# Side-chain requirements of a minibinder against a PerC family regulator

The starting design is a 70-residue minibinder that lays its first two helices against a largely helical surface of a PerC family transcriptional regulator from Enterobacteriaceae.

Target sequence: MALSRKDTLANYLFFNPHTTITVLTEISDCEDYNSCSGLLSKLIKEGKVVRERKNNVSFYSSAPGYTPVIDNDSLPAKYTQAEIKKVEEEVIRLQERGFWRRASTLLAELSMMQNTAQGVGVVAVWRNSCARSARAKA

Starting binder sequence: QSRFNKALMALARALYIALRKGLLSNKDYNRVFELAQILGAADPNQEDPTPEEEAAFEEAFQILEDAWNQ

This is the structural model for those sequences.
């Protein structure tokens, strides 16, 4: 019973509400916009995600009452510890150089590499803090 | 940058490392999940944390401190 790309996306939206399709396509490792839109449509039909439109922009969030799947039976990891560590080190390097937007983008990718909802959540807090730092410099 | 945002970034990074190293009990692991919900929803334009956010930060910090000192 693997954490599917669809389920990982729903968990991400639980911790990162009001996310646009552009961002979700970039971080989800979907082949294209249509594939990501298809996953989001399934999640909406299942009652796990809601779409909100503001100023002609669609924003996605987890639905009220959605509880991320916390799975104690780990699936085979998609990524090795070496691959994960490489991403972690690059995040730290970007933060040290003040490249907050780039660090934030890479942390969103790190979230999609997590095998547990807890990992997704903690990385989401980290990413949101970097995104706030990027906006503060604008 | 707010002082809370800087502290939150440092806390999240340290919690992530603790999670990777397996330093948390199952109870604390599940609690971190709940606290991340509160902390992840923090208003990006807010300078001061809400009482709920401050309490969540303090609890997560205590979990981290206990795990690191075992």
């Amino acid at each position: 019973m693997a954490l599917s790309r669809k389920d990982t996306l729903a968990n991400y939206l639980f911790f990162n509400p009001h996310t646009t399709i552009t961002v979700l396509t970039e971080i989800s490792d979907c082949e294209d916009y249509n594939s990501c839109s298809g996953l989001l449509s399934k999640l909406i039909k299942e009652g796990k995600v809601v779409r909100e439109r503001k100023n002609n922009v669609s924003f996605y969030s987890s639905a009220p009452g959605y509880t991320p799947v916390i799975d104690n039976d780990s699936l085979p990891a998609k990524y090795t510890q070496a691959e994960i560590k490489k991403v972690e080190e690059e995040v730290i390097r970007l933060q040290e150089r003040g490249f907050w937007r780039r660090a934030s983008t890479l942390l969103a990718e790190l979230s999609m590499m997590q095998n547990t909802a807890q990992g997704v959540g903690v990385v989401a807090v980290w990413r949101n803090s970097c995104a706030r730092s990027a906006r503060a410099k604008a | 940058q707010s002082r809370f945002n800087k502290a939150l970034m440092a806390l999240a990074r340290a919690l992530y490392i603790a999670l990777r190293k397996g330093l948390l009990s199952n109870k604390d692991y599940n609690r971190v999940f709940e606290l991340a919900q509160i902390l992840g929803a923090a208003d990006p334009n807010q300078e001061d944390p809400t009482p709920e956010e401050e309490a969540a930060f303090e609890e997560a910090f205590q979990i981290l401190e206990d795990a690191w000192n075992q």

On binder helix 1, Met9, Ala12 and Tyr16 cover a nonpolar patch that includes target Trp100, Val125 and Trp126, while binder Arg20 forms a salt bridge with target Glu88. Helix 2 places Phe33 against target Phe15, Pro68, Ala117 and Gln118, and the following loop rests Pro44 on target Arg132. All structures and effects on binding are computed predictions, not measurements. Each design is built from, and compared with, the best one so far, called the reference.

## 1. R13T

The predicted binding call for R13T is a gain. Arg13, on binder helix 1, simply lies against target Trp126, whereas threonine keeps that contact and hydrogen-bonds to target Gln95 and Trp126. Its short hydroxyl-bearing side chain appears well matched to these partners, although binder Asn5 loses its hold on target Ser129 and Ser133. R13T is carried forward.

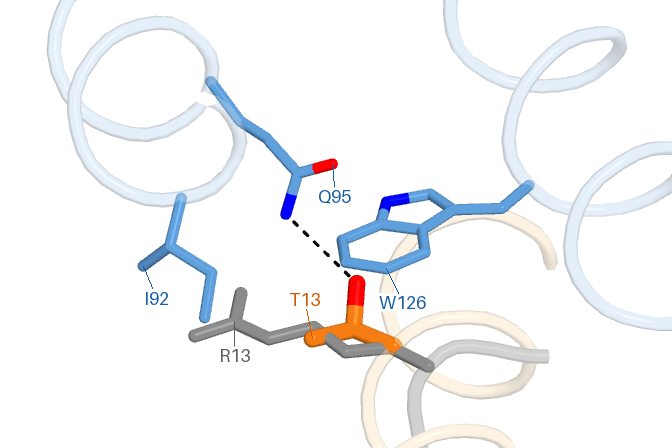
R13T beside target Ile92, Gln95 and Trp126, with the old side chain in gray, the new in orange and target residues in blue. In every panel, a dashed line is a polar contact in that particular model; some don't hold up in repeat predictions, and the text doesn't count them.

## 2. A36R

Predicted affinity for A36R is severely compromised. Ala36, on binder helix 2, sits against target Gly121, and with arginine there the binder cannot be placed reliably. A long, charged side chain probably fits poorly into this close, nonpolar junction.

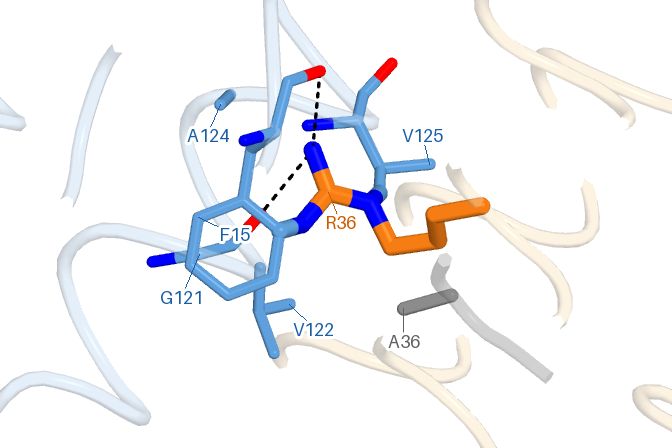
A36R with target Phe15, Gly121, Val122, Ala124 and Val125.

## 3. F33K

The F33K variant's modelled binding falls far below that of the reference. The helix 2 ring touches target Phe15, Pro68, Ala117 and Gln118, while the lysine variant has no dependable binding mode. The likely cost is the exchange of a broad nonpolar face for a flexible, charged chain.

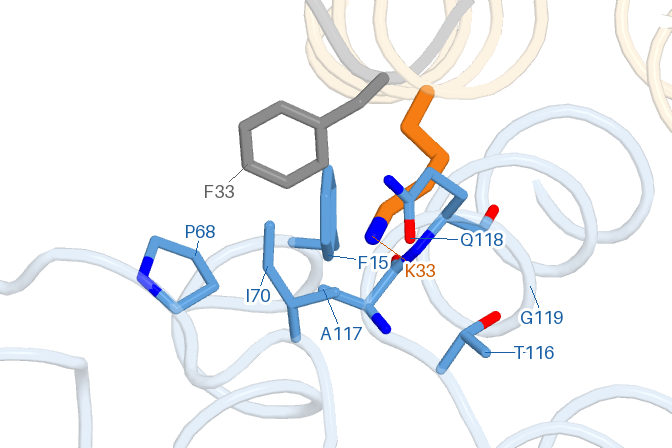
F33K laid onto the earlier design's pose, near target Phe15, Pro68, Ala117 and Gln118.

## 4. M9A

The computed effect of M9A is strongly unfavorable for binding. Met9 reaches from binder helix 1 to target Gln95, Trp100, Ser129 and Cys130. The variant gives no trustworthy complex, presumably because alanine is too short to fill this space.

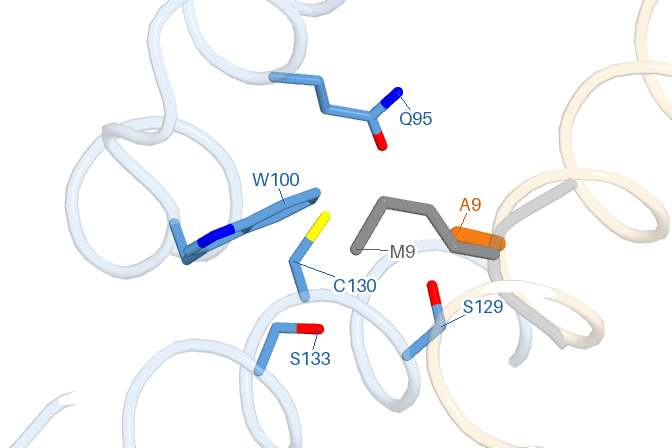
M9A with target Gln95, Trp100, Ser129, Cys130 and Ser133.

## 5. R20N+P44D

For R20N+P44D, the binding prediction is a loss. On binder helix 1, Arg20 hydrogen-bonds to target Gln81 and pairs with Glu88, but asparagine only grazes the glutamate. In the binder loop, Asp44 settles against target Arg135, which proline only brushes, and elsewhere binder Thr13 loses its bond to target Gln95. The missing salt bridge is a plausible cause, though the two mutations cannot be separated.

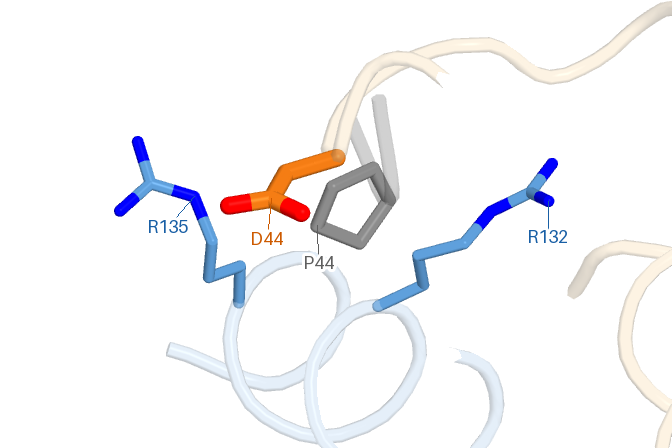
P44D with target Arg132 and Arg135, the old binder laid onto the new pose.

## 6. D43L+P44K

Expected affinity for D43L+P44K is sharply reduced. In the reference loop, Asp43 hydrogen-bonds through its backbone to target Arg132, and Pro44 lies loosely beside target Arg132 and Arg135. The variant's placement is uncertain. Removing an acid and adding a base near these arginines may create repulsion, but neither mutation can be blamed alone.

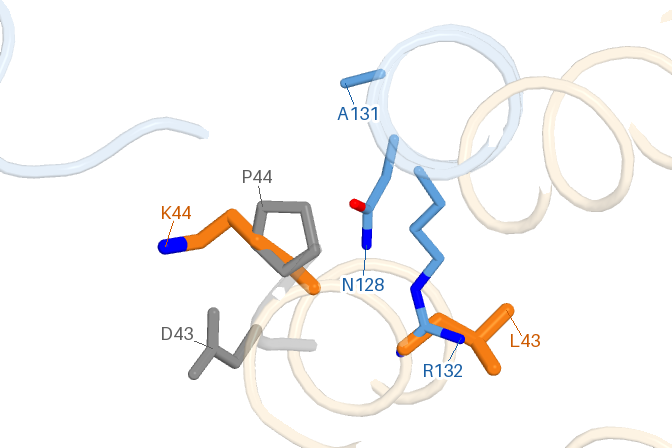
D43L+P44K laid onto the earlier design's pose, with target Asn128, Ala131 and Arg132.

## 7. Y16K

In predicted binding, Y16K greatly underperforms the reference. Tyr16, on binder helix 1, covers target Leu110, Val122, Val123 and Trp126 and hydrogen-bonds to Glu88 and Gln114. Lysine could in principle pair with the glutamate, yet no convincing complex emerges, suggesting that charge cannot replace the ring's packing.

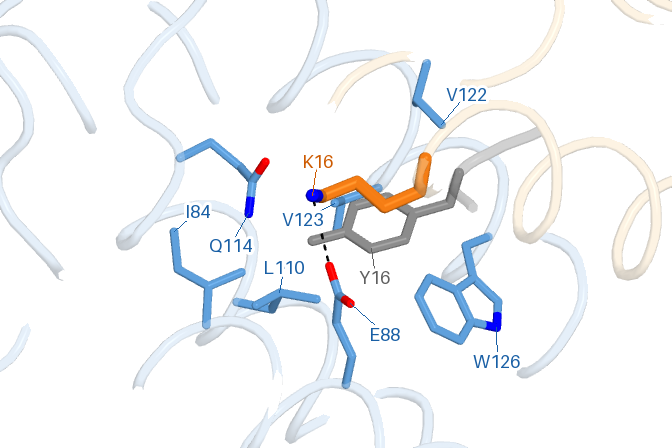
Y16K with target Glu88, Leu110, Gln114, Val122, Val123 and Trp126.

## 8. L15F

The modelled effect of L15F is strongly favorable for binding. Leu15, on binder helix 1, meets only target Val122, whereas phenylalanine spans Val122 and Val125. The binder also shifts, bringing its Leu8 from target Val125 and Ser129 onto Arg132, and its Asn26 into a hydrogen bond with target Gln118. Both the wider nonpolar cover and the new seating probably contribute. L15F joins R13T in the reference.

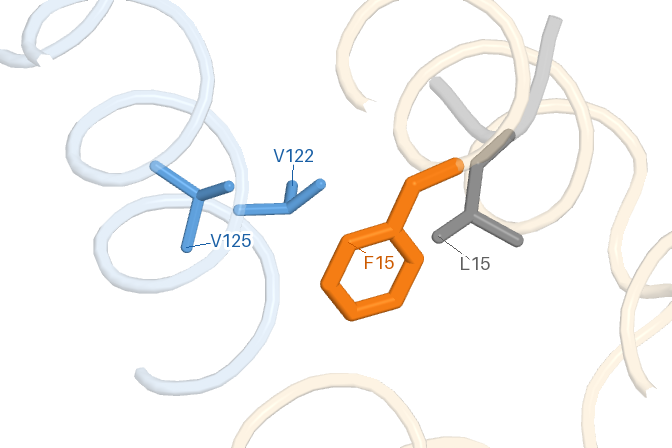
L15F with target Val122 and Val125.

## 9. F33Y

The predicted binding call for F33Y is essentially no change. In the shifted arrangement, binder Phe33 contacts target Phe14, Phe15, Gly121 and Val125. Tyrosine keeps Gly121 and Val125 but leaves the phenylalanines, and its hydroxyl finds no target partner. Either ring seems adequate, and the reference retains Phe33.

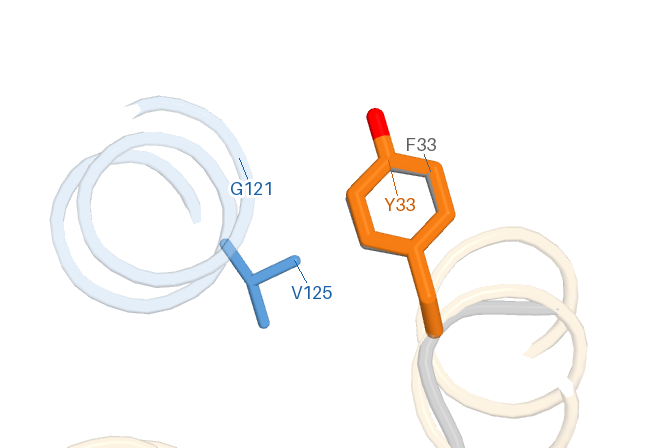
F33Y with target Gly121 and Val125, the old binder laid onto the new pose.

## 10. L19V+P44E

Computed affinity for L19V+P44E is improved. On binder helix 1, Val19 keeps leucine's contact with target Val122 but gives up Gln118. In the loop, where proline rests on target Arg132, Glu44 also reaches target Ala136 and forms a salt bridge with Arg135. This charge pairing is an attractive explanation, although its share is not isolated. Both mutations are carried forward.

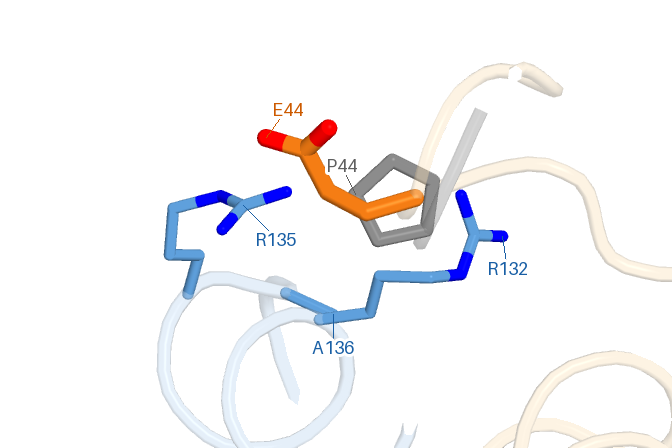
P44E with target Arg132, Arg135 and Ala136.

## 11. F33K

Made in the current reference, F33K is predicted to bind far more weakly. Binder Phe33 now lies against target Phe14, Gly121 and Val125, while lysine only skims Phe14 and Val125 and the binder moves. The preference for a ring over lysine thus appears to hold in both seatings of helix 2.

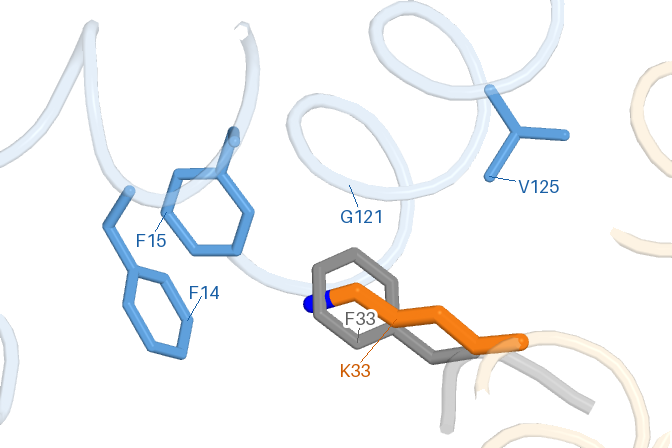
F33K with target Phe14, Phe15, Gly121 and Val125.

## 12. N45E

The expected effect of N45E on binding is unfavorable. Asn45, in the binder loop, hydrogen-bonds to the backbone of target Lys137, whereas glutamate makes no lasting contact. Binder Asp43 also loses its bond to target Arg132, and Glu44 its contact with target Ala136. Unlike an amide, a carboxylate cannot donate a hydrogen bond, which may explain why the loop loosens despite its basic surroundings.

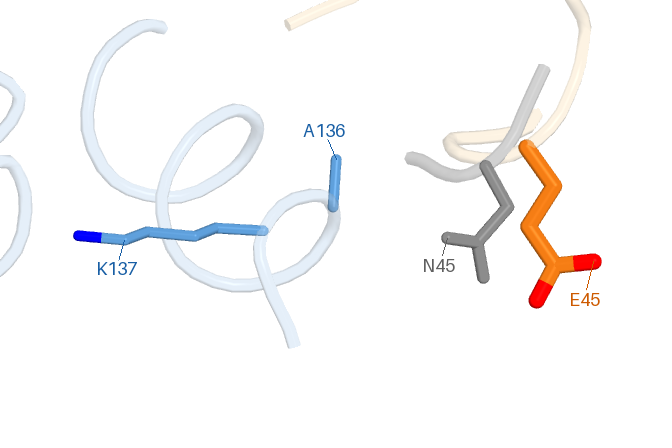
N45E with target Ala136 and Lys137.

## 13. A36I

For A36I, the prediction is about the same binding. Alanine and isoleucine both meet target Val125 from binder helix 2, with only small adjustments elsewhere. In this seating the position evidently has room for a larger nonpolar group without profiting from it, and Ala36 stays.

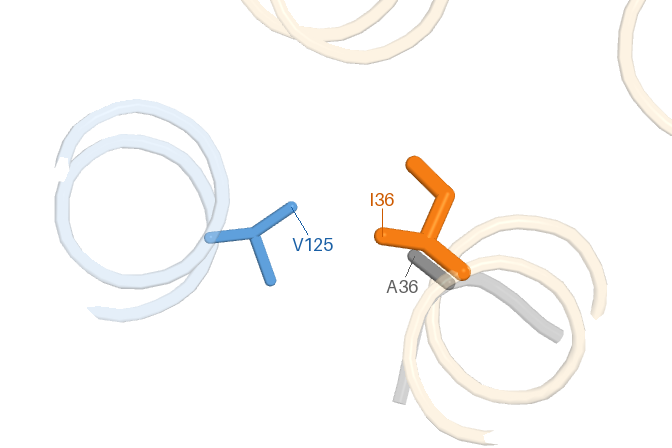
A36I with target Val125.

## 14. N5D

Modelled affinity for N5D is compromised. Asn5, on binder helix 1, hydrogen-bonds to target Arg132, and aspartate turns this into a salt bridge, while binder Glu44 slips off target Ala136. The contacts do not readily explain the loss.

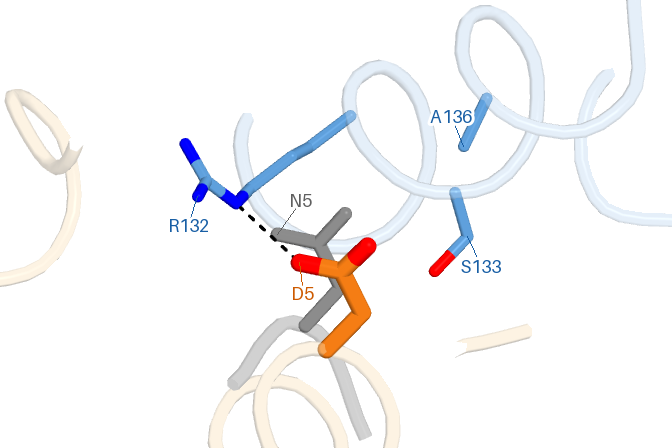
N5D with target Arg132, Ser133 and Ala136.

## 15. Y29Q+Q37D

The predicted binding of Y29Q+Q37D trails that of the reference. On binder helix 2, Tyr29 lies along target Gln118 and hydrogen-bonds to the backbone at Gln118 and Val122, but glutamine scarcely reaches Gln118. Binder Asp37 loses the light contact of Gln37 with target Phe14 and Val125. The binder shifts, and its Phe15 leaves target Val125. Losing the tyrosine may matter more, since it is the more engaged residue, but neither mutation is tested alone.

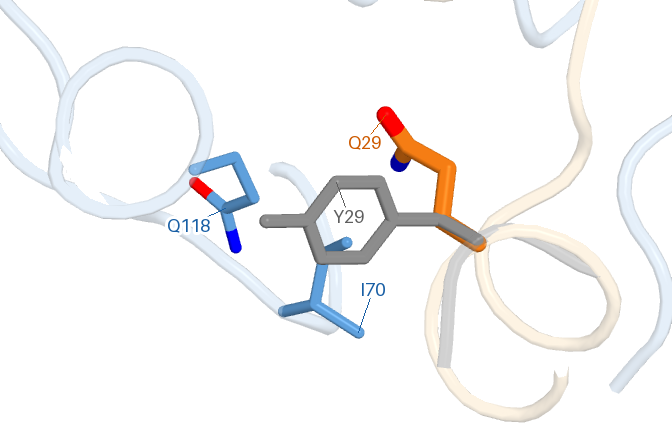
Y29Q with target Ile70 and Gln118, the old binder laid onto the new pose.

## 16. A36G

A36G is computed to be highly unfavorable for binding. The methyl group of binder Ala36 touches target Val125, and glycine maintains no contact there. Glycine also tends to destabilize helices, so the loss may reflect both a gap at the interface and a less stable helix 2.

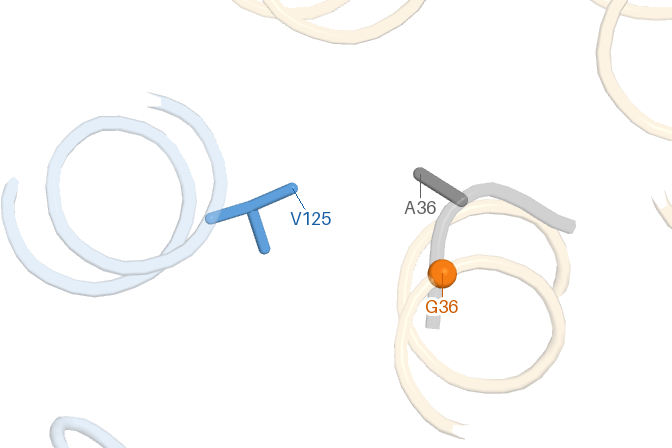
A36G with target Val125.

## 17. N26H+L39Q

The predicted binding call for N26H+L39Q is a large loss. On helix 2 of the reference, Asn26 hydrogen-bonds to target Gln118 and Leu39 lightly touches target Arg132, while the variant has no well-defined position on the target. Histidine may break the hydrogen bond, or glutamine may disturb nonpolar packing around the helix, and the pair leaves this unresolved.

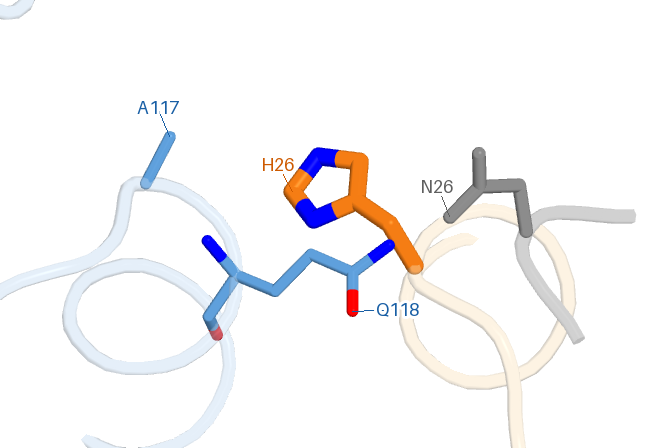
N26H laid onto the earlier design's pose, with target Ala117 and Gln118.

## 18. F15G

Expected affinity for F15G is greatly diminished. Binder Phe15 covers target Val122 and Val125, and without its side chain no reliable complex is obtained. Glycine probably leaves the valines uncovered while also making helix 1 more flexible.

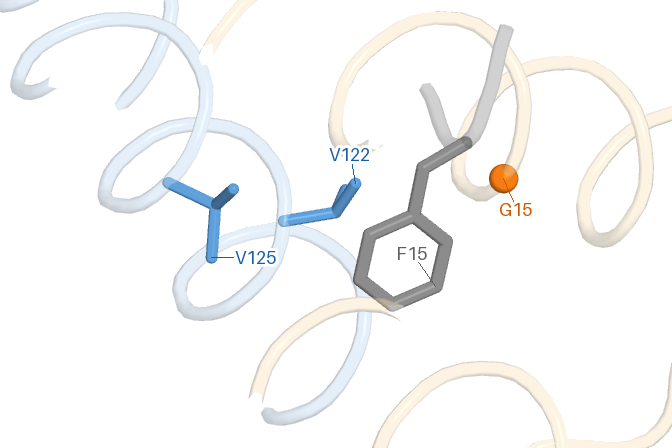
F15G laid onto the earlier design's pose, with target Val122 and Val125.

## The resulting interface

The best design overall is R13T+L15F+L19V+P44E, which has a confidently modelled interface and is predicted to bind far better than the starting design.

Its sequence is: QSRFNKALMALATAFYIAVRKGLLSNKDYNRVFELAQILGAADENQEDPTPEEEAAFEEAFQILEDAWNQ

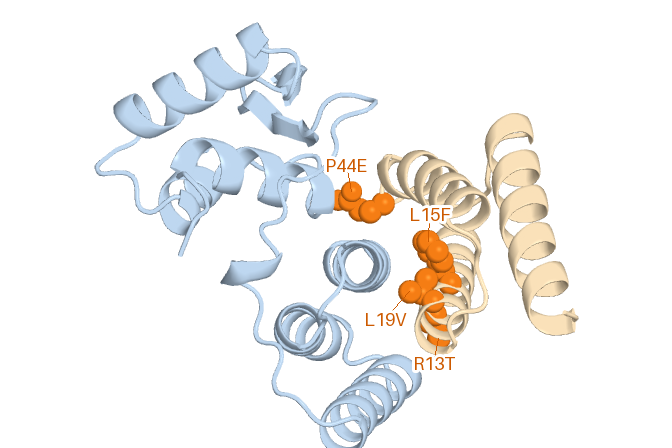
The whole final complex, with the target in pale blue, the binder in pale orange and the side chains that differ from the start as orange spheres.

The predictions favor a binder that covers the target's nonpolar surface around Val122, Val125 and Trp126 with aromatic side chains: Phe15 and Tyr16 on binder helix 1, and phenylalanine or tyrosine at position 33 on helix 2. Binder position 9 is best served by a long nonpolar residue reaching toward target Trp100, and position 36 by alanine or isoleucine.

Around this core, they favor threonine at binder position 13 for hydrogen bonds to target Gln95 and Trp126, and asparagine over an acid at binder positions 5 and 45. Paired mutations lend more tentative support to binder Arg20 opposite target Glu88, binder Asn26 and Tyr29 beside target Gln118, and the combination of binder Val19 with a Glu44 facing target Arg135.

The predictions argue against lysine at binder position 16 or 33, arginine at 36, and stripping back the side chain at 9, 15 or 36. They also disfavor the more positive D43L+P44K loop, although placing an acid near the target's arginines does not by itself ensure better predicted binding.